A nanobody against a ketosteroid isomerase-like protein

An aspartate flanked by aromatic side chains was the most distinctive residue of this site on a ketosteroid isomerase-like protein from Mucilaginibacter. The binder facing it was a 118-residue nanobody. Every structure and every effect on binding described here came from a prediction model, and none was measured.

Target: MTNKEIIAQVIEAFDNSDGATITSHMTDDVEWHMLGDQVYSGIETVKKFFNDNQDMKVTSSLKNHIIADGDTIVVNGEITCTISNGDLCNMYYCDIYELENFRIKKLTSYIVDKKG

Starting nanobody: QVQLQESGGGLVQAGGSLRLSCAASGTIARFYEMGWYRQAPGKEREFVATIRSNGETNYADSVKGRFTISRDNAKNTVYLQMNSLKPEDTAVYYCAVLRISRFVFEYWGQGTQVTVSS

This is the structural model for those sequences.
């Protein structure tokens, strides 16, 4: 299974909020850098993030590109949700996956609000 | 995870003022949007006001000119200054916070009662 095929499975698991599948593809010392927010270090911290956030707002997502170069996979796309005041939240995202031995060692997530 | 605590509610005469506060706690560094909603007995919850991290505000028509929303990002706290209160403003007021990171999260407080007597 190629790095690109592994990340395709991870992307599908994000759409389904399947934290177990996502973390199954990570190294024990994984780092997840959610830029502008927080860094989550180590697999147990990432597992706790998913366990603590089962109330995530329902979103729809569009994957624009998946670009592979060796152990680096870049995915960009768009996320849309409806929030409680009736407004849409529309965002662009870019995720950079760095793999080690077919497991995610580092994930860097950029998010940009379309309004700003 | 994120916990929201409202304060500042109470009983006030019509024409009076109250200031609501909502402090958010957790490991989150910054919220995209913070706001207030209200629910009167037997009615659906309705939007009151929001303020975004860039300072943009939005108000329900029924409160424009009487209510002012503000935030203190260092304290992760949102405020609602309510002036010229009317009996129709009587409701439980809920704080709500939108966190946007790689995911979208919407968090709600427990509510604080505001009662405006005629």
């Amino acid at each position: 299974m190629t790095n690109k095929e592994i990340i395709a499975q991870v992307i599908e698991a994000f759409d389904n909020s399947d934290g177990a599948t996502i973390t199954s593809h990570m190294t024990d010392d994984v780092e997840w850098h959610m830029l502008g927010d927080q860094v989550y270090s180590g697999i147990e911290t990432v597992k706790k993030f998913f366990n603590d956030n089962q109330d995530m707002k329902v979103t729809s997502s569009l994957k624009n590109h998946i670009i592979a170069d060796g152990d680096t996979i870049v995915v960009n796309g768009e996320i849309t949700c409806t929030i409680s005041n009736g407004d849409l939240c529309n965002m662009y995202y870019c995720d950079i996956y760095e793999l080690e031995n077919f497991r995610i060692k580092k994930l860097t997530s950029y998010i940009v609000d379309k309004k700003g | 995870q994120v916990q929201l605590q409202e304060s500042g509610g109470g009983l006030v005469q019509a024409g009076g003022s109250l200031r609501l506060s909502c402090a958010a706690s957790g490991t989150i560094a910054r919220f995209y949007e913070m706001g207030w909603y209200r629910q009167a007995p037997g009615k659906e919850r309705e939007f009151v006001a929001t303020i975004r991290s860039n300072g943009e505000t939005n108000y329900a028509d029924s409160v424009k000119g009487r209510f002012t929303i503000s935030r203190d990002n260092a304290k992760n706290t949102v405020y609602l200054q309510m002036n010229s209160l009317k009996p129709e403003d009587t409701a439980v007021y809920y704080c709500a916070v939108l966190r946007i990171s790689r995911f979208v999260f919407e968090y709600w407080g427990q509510g604080t009662q505001v009662t405006v007597s005629s």

Numbering runs sequentially along each chain, with no antibody scheme. The aspartate was the target's D95, and the nanobody's CDR3 loop reached it with R102, while F103 next door lay against a cluster of target aromatics. Each variant was made from the best design so far, called the baseline, and compared with it.

1. The first variant changed I to L at position 100 and F to I at position 105, both in CDR3, and came out ahead in the prediction. I100 had rested on the target's M91, whereas L100 lay against I111 and D113. The smaller I105 kept the target's F49 and N53 but let go of M56. Both positions stayed hydrophobic, so the gain may have been a matter of shape. The pair entered the baseline.

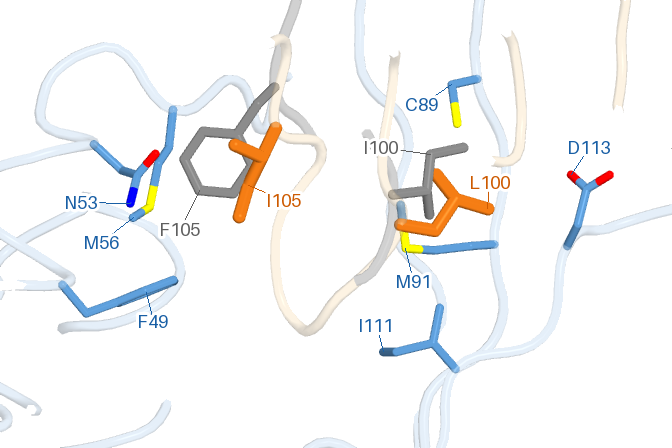
The edits at 100 and 105 near target F49, N53, M56, M91, I111 and D113, with old side chains gray, new ones orange and target residues blue. Here and below, any dashes link polar atoms that lie close in one sampled model; only those that persist from model to model count as bonds in the text.

2. With T to N at position 27 and A to R at position 29, both in CDR1, the predicted effect was strongly negative. T27 had only grazed the target's D37 and Q38, and A29 had sat against D37. An arginine near that acid might look attractive, but the model could not place this variant with confidence, leaving no new contacts to interpret.

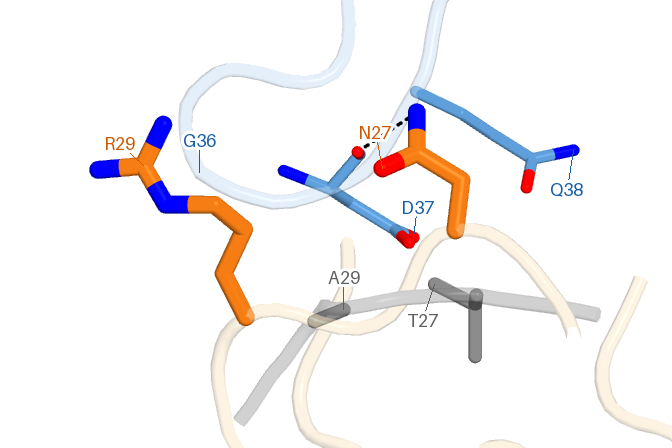
T to N at 27 and A to R at 29, beside target G36, D37 and Q38.

3. Changing R to I at position 99 and R to Y at position 102 put the design far behind in the prediction. R99 had formed a salt bridge with the target's D37 and hydrogen bonds with Q38 and Y40, while R102 had paired with D95. No reliable pose emerged. Neither replacement carried a charge, so losing the salt bridges was a likely cause, though the two edits could not be separated here.

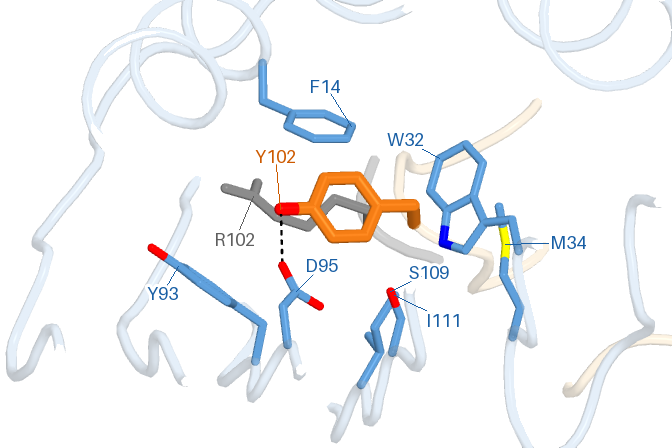
R to Y at 102, among target F14, W32, Y93 and D95.

4. A to R at position 29, combined with I to V at position 105, also fell far behind in the prediction. A29 had touched the target's D37, and I105 had covered F49 and N53. Valine, one carbon shorter, may have reached that surface less well, but the pose was uncertain and either edit could have been responsible.

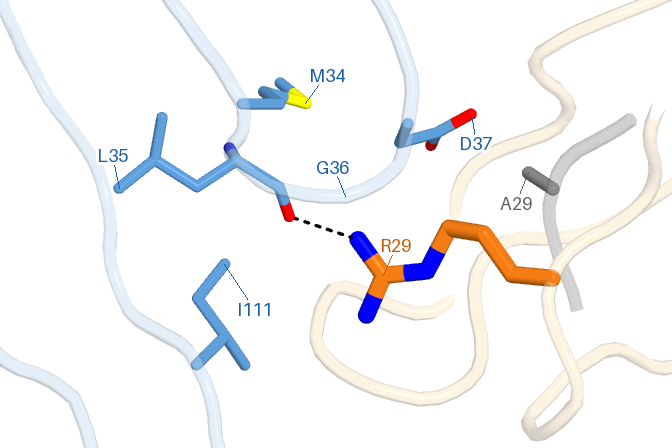
A to R at 29, near target M34, L35, G36 and D37.

5. The predicted effect of Y to K at position 32 and F to Q at position 103 was heavily negative. In CDR1, Y32 had leaned on the target's D113. In CDR3, F103 had nestled among the target's F14, F49, F50 and M56, an oily environment poorly suited to a polar amide. That mismatch was a plausible cause, although both rings went at once and no dependable pose remained.

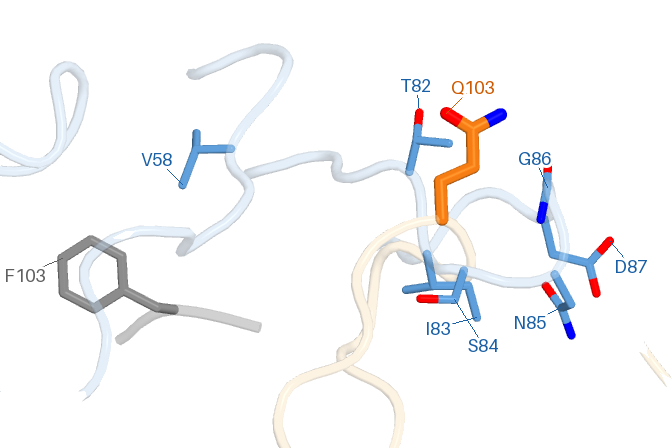
F to Q at 103, with the variant laid onto the earlier design's pose and target V58 and T82 through D87 drawn.

6. Made alone, T to N at position 27 came out behind in the prediction. The model again failed to settle on a pose. This edit could therefore hurt by itself, though the threonine's faint contact with the target's D37 and Q38 did little to explain why.

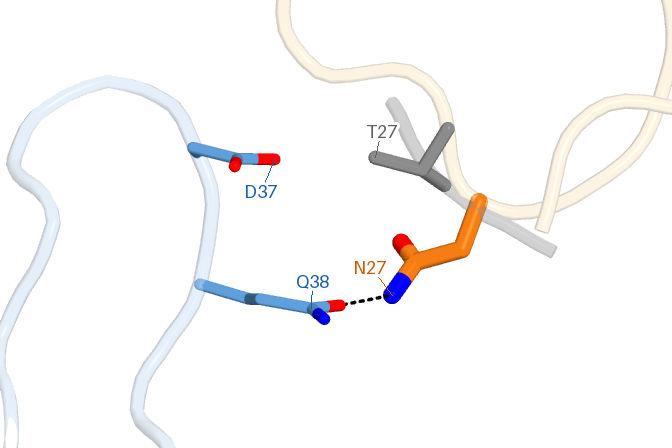
T to N at 27, next to target D37 and Q38.

7. Y to R at position 32 and T to Y at position 50 together had a large negative predicted effect. Y32 had lain on the target's D113, and T50, in CDR2, had just brushed N85. The binder's placement became uncertain. As in variant 5, offering a positive charge near D113 brought no visible benefit, but each attempt came with a second edit.

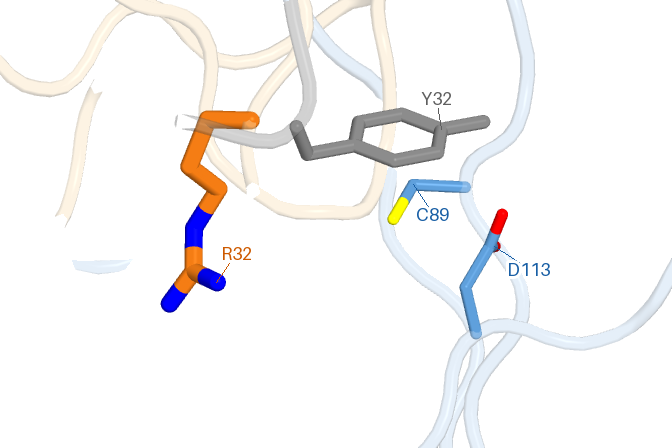
Y to R at 32 near target C89 and D113, with the variant laid onto the earlier design's pose.

8. Reverting I to F at position 105 left the design behind in the prediction. The ring added the target's M56 to F49 and N53, and the binder's F103 regained W32, so the drop came despite extra contacts. This isolated one half of variant 1: with L100 present, the model preferred isoleucine at 105.

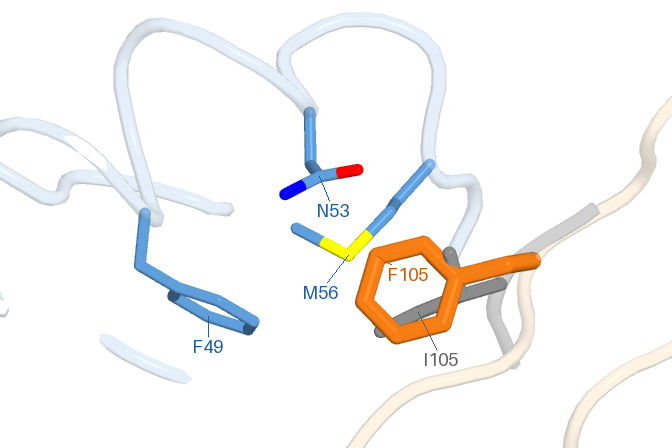
I to F at 105, against target F49, N53 and M56.

9. A single edit, R to M at position 102, had a sharply negative predicted effect. The arginine had stretched past the target's F14, W32 and Y93 to form its salt bridge with D95. Methionine is also long and flexible, but it cannot compensate a sheltered acid. The loss of a trustworthy pose suggested that the charged tip was essential and hydrophobic bulk was no substitute.

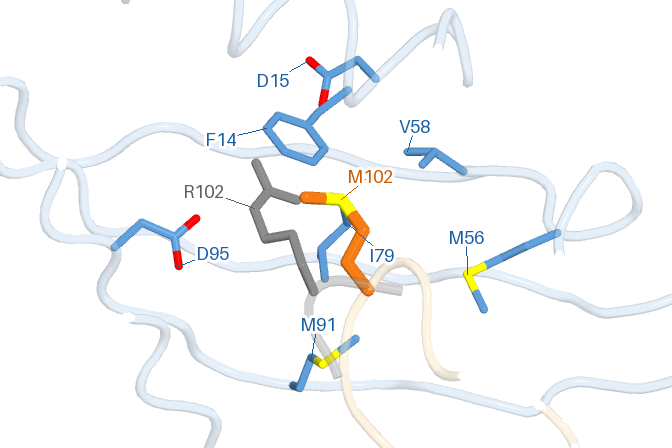
R to M at 102, with target F14, D15, M56, I79, M91 and D95.

10. L to D at position 98 and I to K at position 105 sent the design far behind in the prediction. These CDR3 residues had packed against the target, L98 on I83 and I105 on F49 and N53. Putting charges against nonpolar side chains costs hydration, which may explain why no convincing complex was found, though neither edit was tested alone.

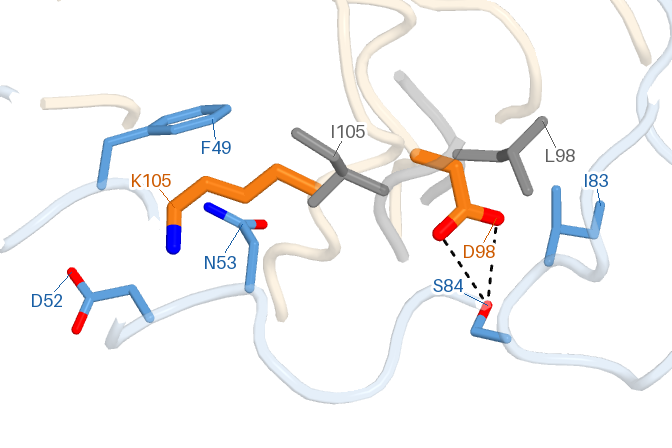
L to D at 98 and I to K at 105, near target F49, D52, N53, I83 and S84.

11. With N to K at position 58, in CDR2, the variant came out far ahead in the prediction. The asparagine had scarcely reached the target's D87. The longer, positive lysine lay against it, formed a salt bridge and hydrogen-bonded to the backbone of N85. Nearby, the binder's R52 also paired with D87 and T50 engaged N85, while R99 lost its bond to Q38. The edit appeared to give CDR2 a proper foothold, and it joined the baseline.

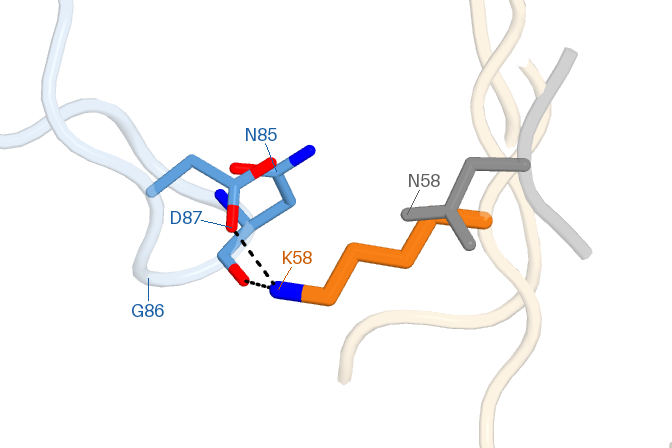
N to K at 58, facing target N85, G86 and D87.

12. For E to K at position 56 and L to V at position 98, the predicted effect was positive. In CDR2, E56 had skimmed the target's K115, and K56 made no lasting contact. V98 sat on the target's I83 as leucine had, and the binder gained packing from L100 to D113 and from E106 to S84. A more positive CDR2 may have suited the acidic D87 region, but neither edit could be credited separately. Both were carried forward.

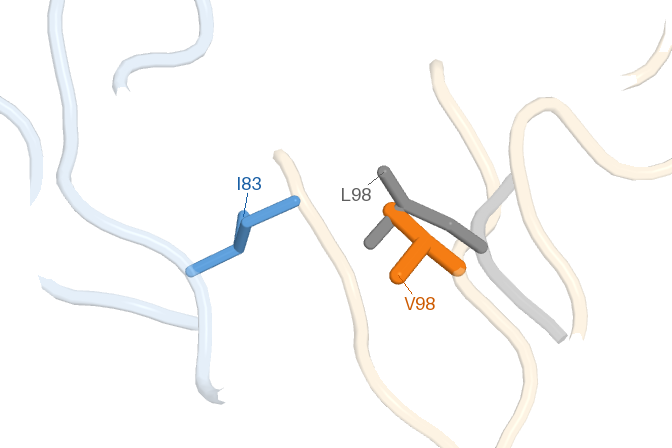
L to V at 98, against target I83.

13. On this new baseline, I to F at position 105 again came out behind in the prediction. Both side chains now touched the target's F49, N53 and M56, so the differences lay elsewhere. The binder gained a hydrogen bond from S101 to D37 and packing from R102 to I111, but lost R99's bond to Y40 and the packing of Q1 on D52 and K58 on D87. The larger ring may have nudged the whole binder.

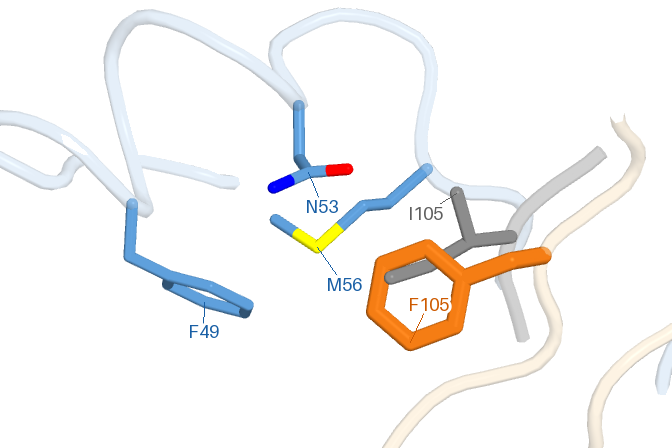
I to F at 105, beside target F49, N53 and M56.

14. Pairing T to N at position 27 with I to F at position 105 had a negative predicted effect. T27 had been hydrogen-bonded to the target's Q38, which N27 only grazed. F105 kept the same neighbors as isoleucine, while the binder's R102 slipped off F14 and K58 stopped packing on D87. Each edit had already fared poorly alone.

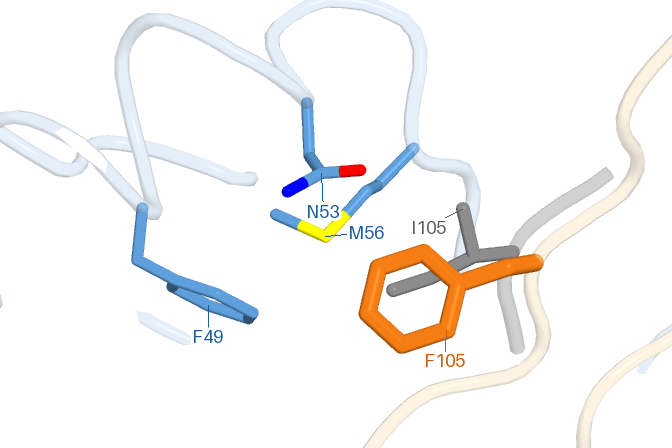
I to F at 105 in the double variant, with target F49, N53 and M56.

15. T to I at position 57, together with I to F at position 105, finished far behind in the prediction. Binder residue 57, in CDR2, had no steady contact in either form. F105 missed the target's M56, and the hydrogen bonds from T27 to Q38 and R99 to Y40 disappeared. The drop exceeded that of F105 alone, hinting at an indirect cost of I57 that its own contacts did not explain.

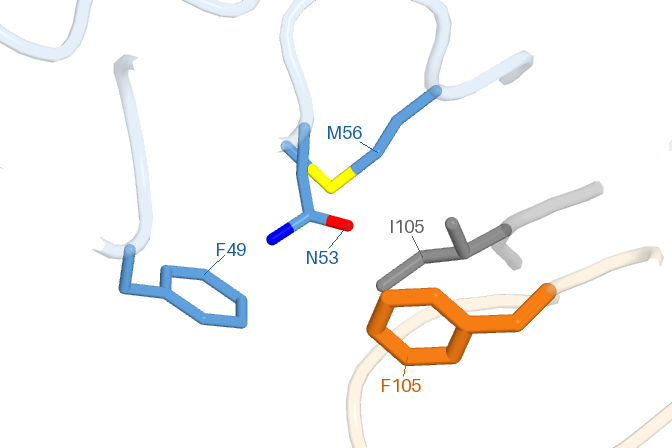
I to F at 105, shown with target F49, N53 and M56.

16. Tested alone, A to R at position 29 came out about level in the prediction. Neither side chain held a contact with the target, although the binder's Q1 left D52 and T27 lost its bond to Q38. Arginine was tolerated on this baseline, which did not establish that it had been harmless in variants 2 and 4. Alanine stayed.

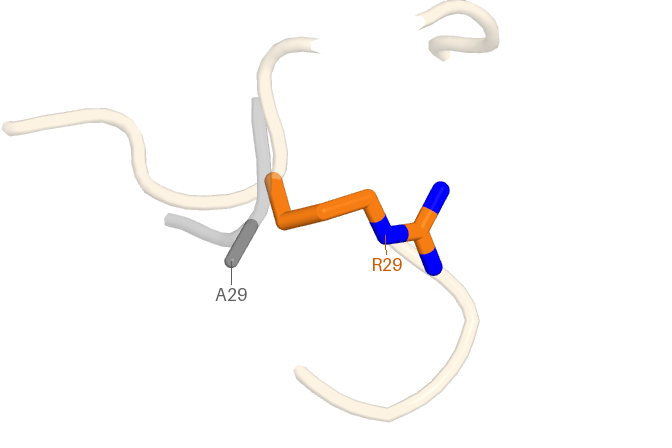
A to R at 29, with no target residue close enough to be drawn.

17. The predicted effect of I to T at position 28 plus I to F at position 105 was strongly negative. In CDR1, I28 had packed on the target's Q38, a contact the smaller, polar threonine did not hold. F105 retained only F49, losing N53 and M56. Since F105 alone had cost less, I28 probably helped steady the interface.

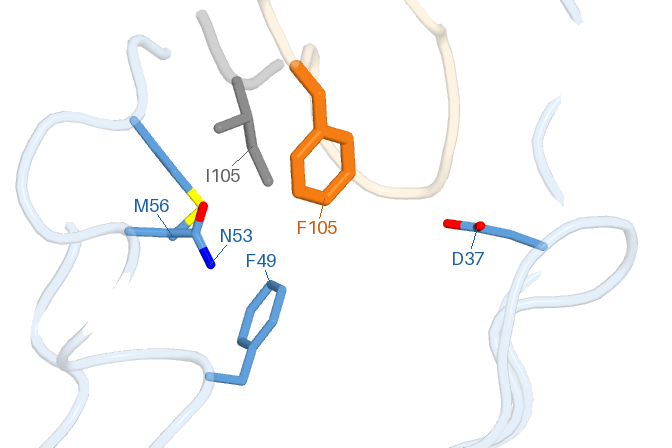
I to F at 105, near target D37, F49, N53 and M56.

The best design overall was variant 12, which came out far ahead of the start in the prediction and had a confidently modelled interface. It carried K56, K58, V98, L100 and I105.

Final nanobody: QVQLQESGGGLVQAGGSLRLSCAASGTIARFYEMGWYRQAPGKEREFVATIRSNGKTKYADSVKGRFTISRDNAKNTVYLQMNSLKPEDTAVYYCAVVRLSRFVIEYWGQGTQVTVSS

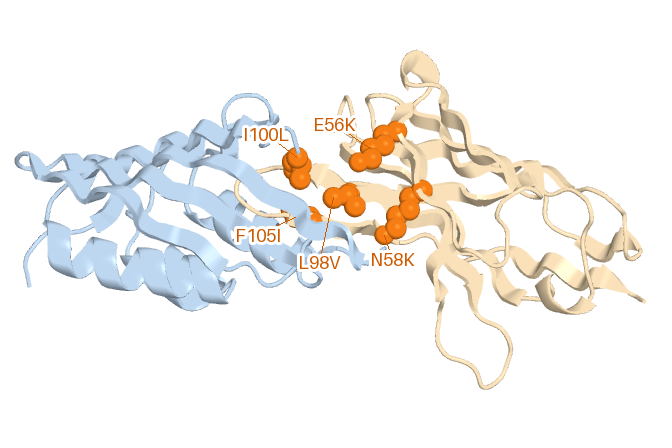
The final complex, with the target pale blue, the binder pale orange and side chains that differ from the start as orange spheres.

The predictions favored a CDR3 that combined charge pairing with hydrophobic packing. At its center were arginine at 102, for the target's D95, and phenylalanine at 103, for the aromatic cluster around F14, F49 and F50. Around them, R99 paired with the target's D37, while V104 and E106 held the target's K57 through a backbone hydrogen bond and a salt bridge, though those last two positions were never varied. Aliphatic side chains suited 98, 100 and 105, with isoleucine consistently preferred over phenylalanine at 105.

Outside CDR3, the predictions favored lysine at 58, reaching the target's D87 and N85, and keeping T27 and I28 beside Q38. They argued against an uncharged residue at 102 and asparagine at 27. Less directly, from paired edits, they also argued against removing R99 or Y32, and against polar or charged residues at 98, 103 and 105.